# Side-chain swaps in a nanobody against a Halococcus cupin

The target is a cupin from Halococcus, and the sequence used may be a single domain of the protein.

Target sequence: MSQRTEALLRRADGIEYEPVDAADGLEKGVLVDEARGAPNFAIRRFTLAAGGDVPKHTNEVEHEQYVLSGEYTVGIGDEEHTVSAGDSLLIPAGVVHWYRNEGEQEGAFICAVPNGDDAIELEE

The site combines strands and loops. The target's strands supply the hydrophobic and aromatic L26, V30, F46, V54, H63 and Y99, along with the charged K28, R44 and D53. Its loops supply V20 to D24, P55 to N59, D33 and V96.

Starting nanobody: QVQLQESGGGLVQAGGSLRLSCAASGSFSSLNPMGWYRQAPGKEREFVATIASSGSAYYADSVKGRFTISRDNAKNTVYLQMNSLKPEDTAVYYCAVIKDIFADSSDGRAYWGQGTQVTVSS

Backbone model:
């Protein structure tokens, strides 16, 4: 693990957002990550447009999320949840999840993810 | 390890069609999206299409209406039907199995195939 001592501040208007290829209406802004000196995990901000859809998938590492705005549906394992600002989520590695924004307001959430990838075999 | 084997590339006249296929094997989630990206000489690799295990498909604007992605979940195989091909579609086409929809880097985003050349002559 690299040890870094430099502090970093990124202003909100300096964050570039890009569409996520495997989803509809999802955009990602990388806030801080390993390339910018964060040794253990990255923080990203996502926006999910009204009508947006993130299909069922799994991740090789866990994701922690905090909802900033909007109201949208998240499937986690066998359960569905409507989330809104202030809600927190844990998506464990290997757990099937998806997102759908059936409302008229853009959703937004912070997502923290550990650095590095592990292969996880999943049968669903 | 994930292995991806692409086929179906080649030389075709403008207006023609090609069908690409890619079989994936190894240690990956069959629920994750599969897809196609392409890279023309001197350009960055660009998104073409992805398809979720549910069958929901997503396309780059430049190919909508001309390309159709499909998958056979039982065979872990993804297909790209390319119709009405144009010279600007000339590129190496790469098969992808998505590792993390949210990943920032190409290596973190997907497992990649070796690529298959598609050349569209005018």
């Amino acid at each position: 693990m690299s040890q870094r001592t430099e502090a970093l501040l990124r202003r909100a208007d300096g964050i570039e957002y890009e569409p996520v290829d495997a989803a509809d209406g999802l955009e990602k802004g990388v806030l801080v990550d390993e390339a910018r000196g964060a040794p253990n995990f990255a923080i990203r901000r996502f926006t999910l447009a009204a009508g947006g859809d993130v299909p069922k998938h799994t991740n090789e590492v866990e994701h922690e999320q905090y909802v900033l705005s909007g109201e949208y549906t998240v499937g986690i394992g066998d359960e569905e949840h409507t989330v809104s600002a202030g809600d927190s989520l844990l998506i464990p590695a290997g757990v099937v999840h998806w997102y759908r924004n059936e409302g008229e307001q853009e959703g937004a959430f912070i997502c923290a993810v550990p650095n590095g990838d592990d292969a996880i075999e999943l049968e669903e | 390890q994930v292995q991806l084997q692409e086929s179906g590339g080649g030389l075709v006249q403008a207006g023609g069609s090609l069908r690409l296929s890619c079989a994936a094997s190894g240690s990956f989630s069959s629920l994750n999206p599969m897809g196609w990206y392409r890279q023309a000489p001197g350009k960055e690799r660009e998104f073409v299409a992805t398809i979720a295990s549910s069958g929901s498909a997503y396309y780059a604007d430049s190919v909508k209406g001309r390309f159709t992605i499909s998958r056979d979940n039982a065979k872990n195989t993804v297909y790209l039907q390319m119709n009405s091909l144009k010279p600007e579609d000339t590129a190496v086409y790469y098969c992808a199995v998505i590792k993390d929809i949210f990943a920032d880097s190409s290596d973190g985003r997907a497992y990649w195939g070796q690529g298959t050349q598609v050349t569209v002559s005018s």

Residues are numbered sequentially along each chain, not by an antibody scheme. Nothing here is measured experimentally: all structures and binding effects are computed predictions. Each step alters the incumbent, the best design so far, and is compared with it.

## CDR2 and the base of CDR3

Step 1 swaps Y to N at binder position 58, in CDR2, and the design ranks better. The tyrosine lies against target A22, A23, D24 and P55 and hydrogen bonds to target D53. The smaller asparagine trades all this for a hydrogen bond to the backbone of target A23. A short polar side chain may suit the exposed loop, although the contacts alone do not explain the gain. N58 is carried forward.

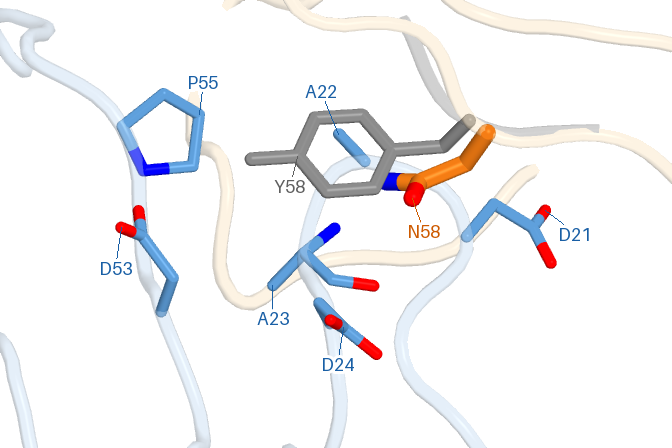
Y to N at position 58 beside target A22, A23, D24, D53 and P55, with the old side chain gray, the new one orange and target residues blue. These views use one predicted model apiece and draw its polar contacts as dashes; the text follows the consensus of the predictions, so the two can differ.

Step 2 swaps R to Y at position 109, in CDR3, and predicted affinity is essentially unchanged. In the incumbent, the arginine only grazes target V61 and P114 to G116. The tyrosine grazes target D21 and A22 instead, and binder I101 loses its packing on target V54. Neither side chain engages firmly, which may explain the indifference. The incumbent stays.

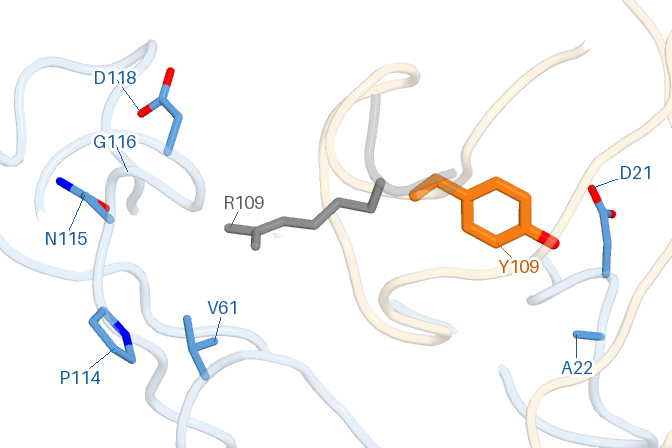
R to Y at position 109, with target D21, A22, V61 and P114 to G116.

## CDR1 and the middle of CDR3

Step 3 combines P to V at position 33, in CDR1, with R to F at position 109. The pair ranks worse and is dropped. Valine packs against target A22 as proline does, and the phenylalanine finds no lasting contact. Binder N32 loses its packing on target H57 and its hydrogen bond to the backbone of target T58, while binder I101 leaves target V54. These losses may account for the decline, but neither swap can be singled out.

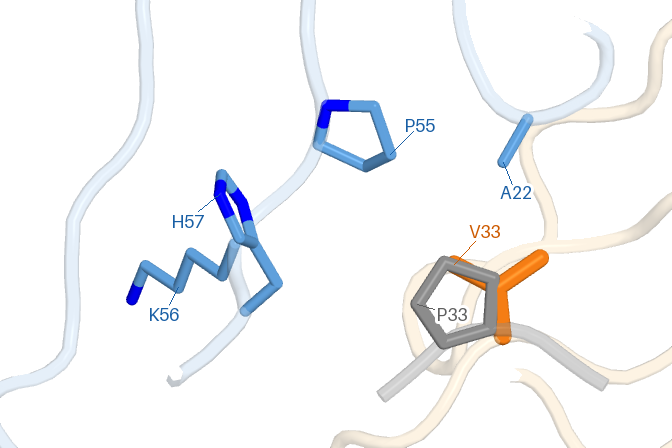
P to V at position 33, with target A22, P55, K56 and H57.

Step 4 pairs S to T at position 56, in CDR2, with F to Y at position 102, in CDR3. Predicted affinity is lower, and both swaps are discarded. The serine has no stable contact, whereas the phenylalanine sits among target L26, F46, H63, Y99 and F109, its backbone hydrogen bonded to target K28. The variant cannot be placed reliably on the target. An added hydroxyl might disturb this largely aromatic pocket, but the pair does not isolate that effect.

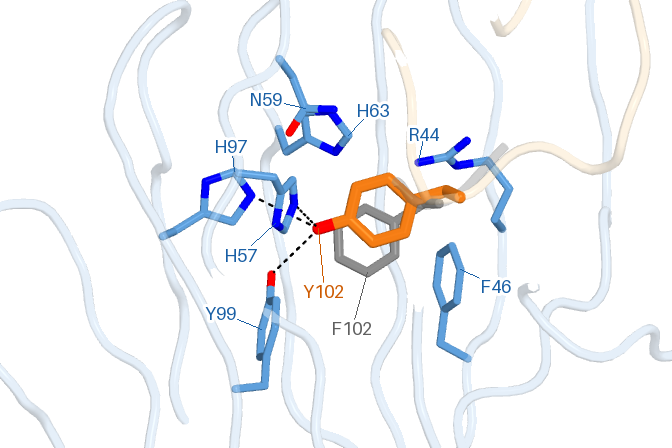
F to Y at position 102, with target R44, F46, H57, H63 and Y99.

Step 5 makes P to F at position 33 and D to N at position 100, in CDR3. The result ranks far worse and is not kept. Beforehand, the proline rests on target A22 and the aspartate just brushes target N59. Afterwards the binding geometry is uncertain, so no new contacts can be read to explain the fall.

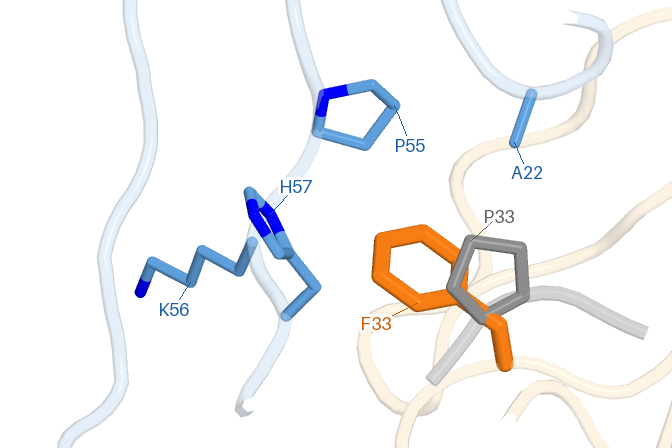
P to F at position 33, shown with target A22, P55, K56 and H57.

Step 6 tests P to F at position 33 alone, and predicted affinity is lower. The ring keeps target A22 and extends to target P55 and H57. However, binder I101 loses target V54 and P55, and binder N32 loses its bond to the backbone of target T58. In this background the larger side chain appears to gain contact at its neighbours' expense. The proline remains.

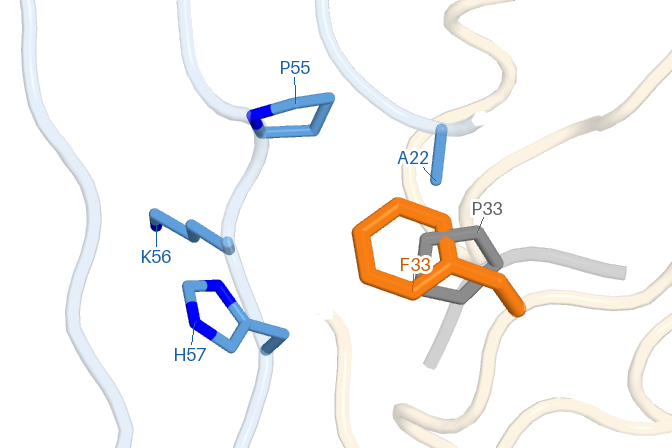
P to F at position 33, near target A22, P55 and H57.

Step 7 tests F to Y at position 102 alone, which ranks far worse. The phenylalanine's snug seat in the target's aromatic pocket gives way to a complex with no dependable arrangement. One inference is that the pocket, as this incumbent approaches it, offers the hydroxyl no room or no partner. The swap is rejected.

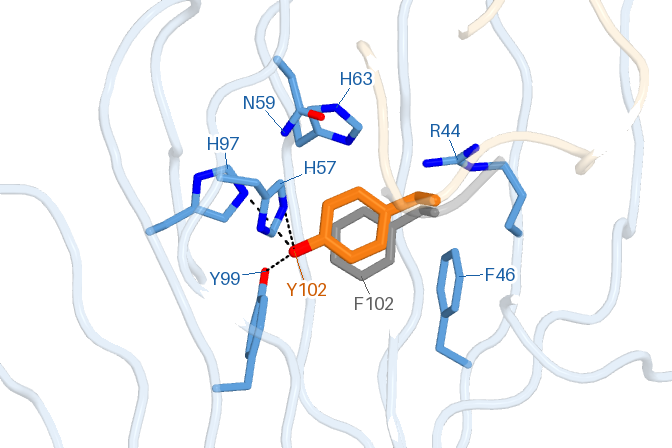
F to Y at position 102, among target F46, H57, H63 and Y99.

Step 8 swaps D to T at position 100, and the design ranks worse. Both side chains make only glancing contact with target N59, but the neighbouring binder K99 stops packing against target E60. The β-branched threonine may alter the shape of CDR3. The incumbent is retained.

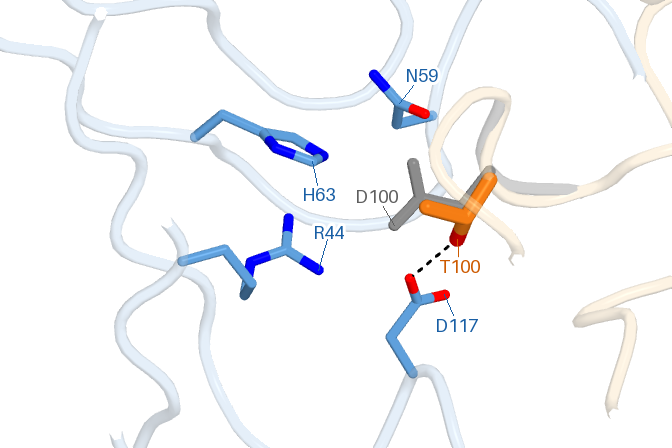
D to T at position 100, with target R44, N59, H63 and D117.

Step 9 combines P to F at position 33 with F to Y at position 102, and predicted affinity is higher. Binder F33 again extends from target A22 to P55 and H57. Binder Y102 keeps its packing on target F46 and H63 and its backbone bond to target K28. It leaves target L26, Y99 and F109 for V20 and H57, and now hydrogen bonds to that histidine. Binder I101 also gains target V20, while binder N32 loses target H57 and the T58 backbone, and binder K99 loses target E60.

Each swap alone ranks below the same incumbent, so the benefit belongs to the combination. Both rings meet target H57, suggesting that F33 supports an arrangement in which the tyrosine hydroxyl has a partner. Both swaps are carried forward.

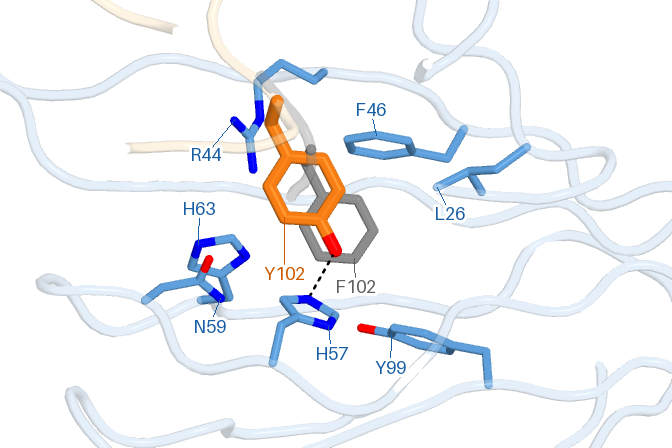
F to Y at position 102, with target L26, F46, H57, H63 and Y99.

Step 10 makes N to A at position 32, in CDR1, and D to N at position 100. This design ranks better and becomes the incumbent. Neither position holds a persistent target contact before or after, so contacts do not explain the result. Removing an idle amide and a negative charge could help the loops settle, but the two effects are not separated.

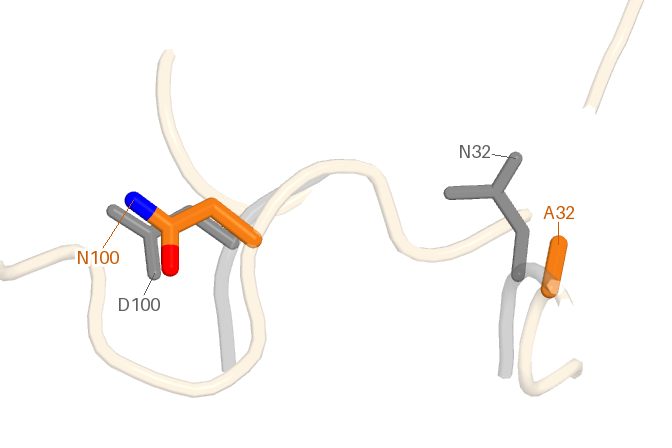
N to A at position 32 and D to N at position 100, with no target residue close enough to draw.

## The target's P55 loop and the surface around K28

Step 11 swaps F to I at position 33 and S to D at position 56. Predicted affinity is far lower, and the incumbent stands. The phenylalanine packs on target A22 and P55, and the serine lightly touches P55. The variant has no trustworthy binding pose. Isoleucine may fail to replace the ring's flat surface, or aspartate may be repelled by target D53; either could contribute.

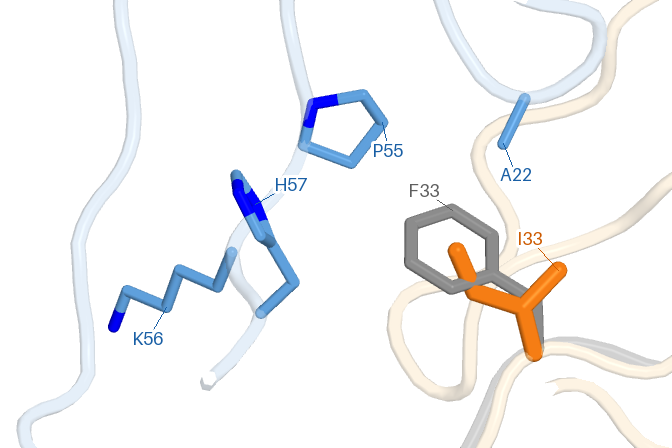
F to I at position 33, with the variant laid onto the earlier design's pose beside target A22, P55, K56 and H57.

Step 12 pairs Y to F at position 102 with D to S at position 104, also in CDR3. The variant ranks far worse and is set aside. In the incumbent, the tyrosine fills the pocket and hydrogen bonds to target H57, while the aspartate forms a salt bridge with target K28 despite lying near the like-charged target D33. The swaps remove both the hydroxyl and the charge, which plausibly explains why no reliable pose emerges. Their separate costs are unknown.

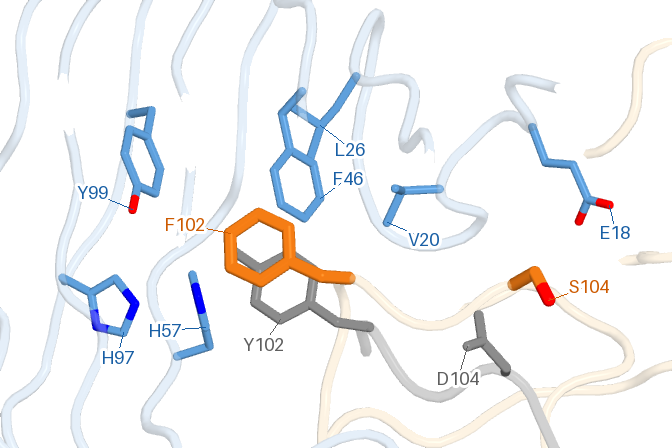
Y to F at position 102 and D to S at position 104, with target V20, L26, F46, H57 and Y99.

Step 13 brings together S to T at position 56 and R to Y at position 109, and predicted affinity is higher. Threonine turns the serine's slight touch on target P55 into packing, probably through its extra methyl group. Position 109 only skims target D21 with either side chain. The contacts point toward T56, although neither swap is tested alone in this background. Both are carried forward.

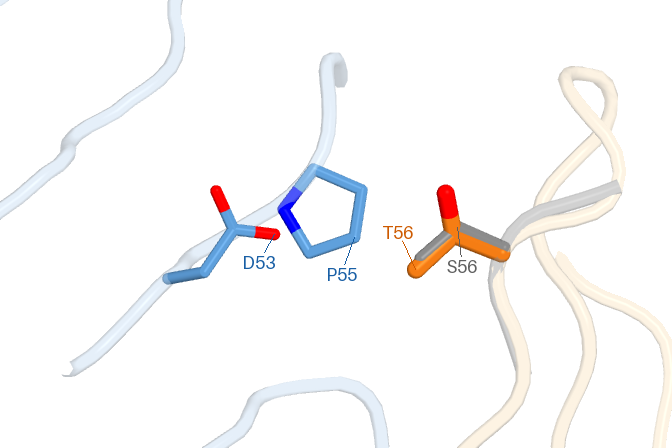
S to T at position 56, beside target D53 and P55.

Step 14 makes A to E at position 103, in CDR3, and D to W at position 104. The design ranks far worse, and neither swap is kept. The alanine is in marginal contact with target K28, whereas the glutamate lies near target D118, a like charge. The tryptophan packs on target E18 but gives up the aspartate's salt bridge to target K28. Added repulsion and a lost ion pair are both plausible causes.

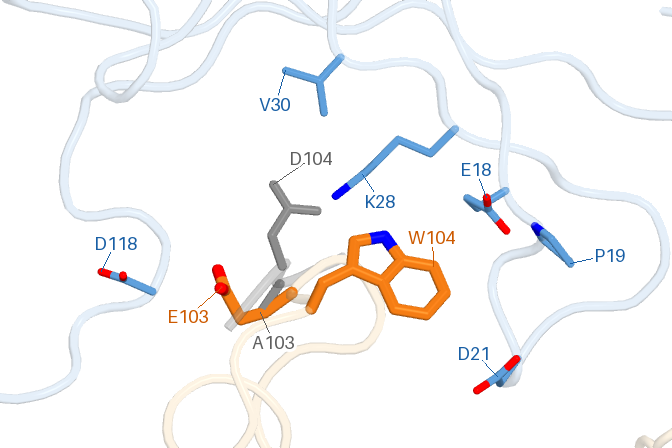
A to E at position 103 and D to W at position 104, with target E18, K28, V30 and D118.

## CDR2 and the aromatic pocket

Step 15 swaps N to Y at position 58 and Y to F at position 102, restoring both starting residues. Predicted affinity is far lower, so the incumbent stays. Where the asparagine only brushes target D21 to D24, the tyrosine packs on target A22 to D24 and P55. Binder F102 keeps target F46 and H63 and regains L26, but loses V20 and H57, and its backbone bond moves from target K28 to R44.

Binder S29 gains a hydrogen bond to target T58, binder K99 gains packing and a backbone bond with target E60, and binder I101 leaves target A22. These additions do not rescue the design. The lost bond to target H57 may matter, but the reversal at position 58 could share responsibility.

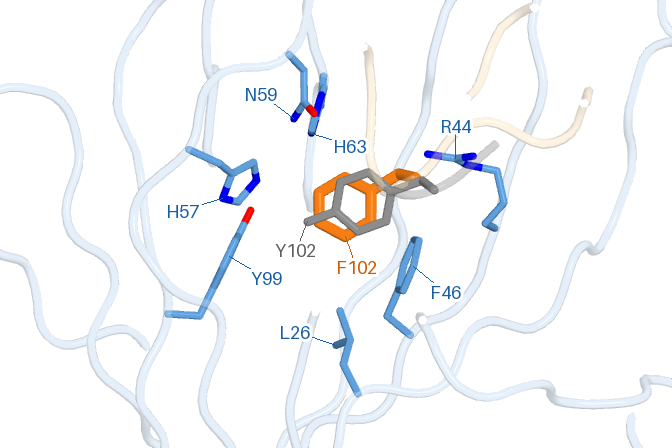
Y to F at position 102, with target L26, R44, F46, H57 and H63.

## The resulting interface

The best design is the one from step 13, which ranks far better than the start and has a confidently predicted interface. It carries A32, F33, T56, N58, N100, Y102 and Y109.

Final nanobody: QVQLQESGGGLVQAGGSLRLSCAASGSFSSLAFMGWYRQAPGKEREFVATIASSGTANYADSVKGRFTISRDNAKNTVYLQMNSLKPEDTAVYYCAVIKNIYADSSDGYAYWGQGTQVTVSS

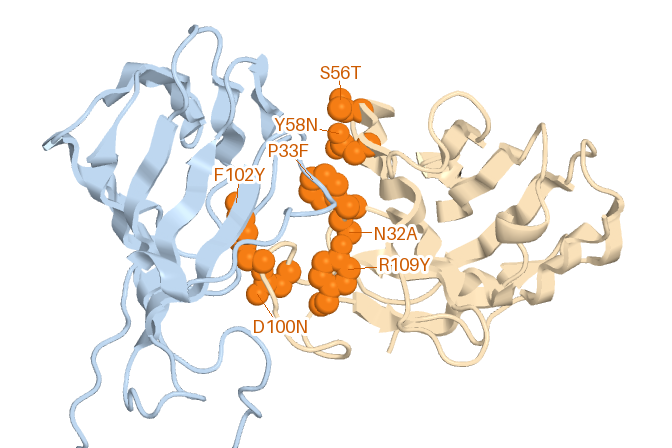
The whole final complex, with the target pale blue, the binder pale orange and side chains that differ from the start as orange spheres.

The predictions favor a pair of aromatic binder residues around target H57. F33 covers target A22, P55 and H57, while Y102 packs among target V20, F46, H57 and H63 and hydrogen bonds to H57. Binder I101 adds hydrophobic contact beside them, and an acid at position 104 pairs with target K28. Small side chains, binder A52 and T56, rest on target P55, and the short polar N58 is preferred to tyrosine. Binder Y37, F47 and T50 hold target D21, and binder L31 meets target V96, although these positions are never varied.

The predictions argue against introducing F33 or Y102 without the other, and against threonine at position 100. Designs that lose the acid at 104, or add one at 56 or 103, also rank far worse, though always alongside another swap. Extra contact is not sufficient: at this site, a side chain's predicted value depends on the binder residues around it.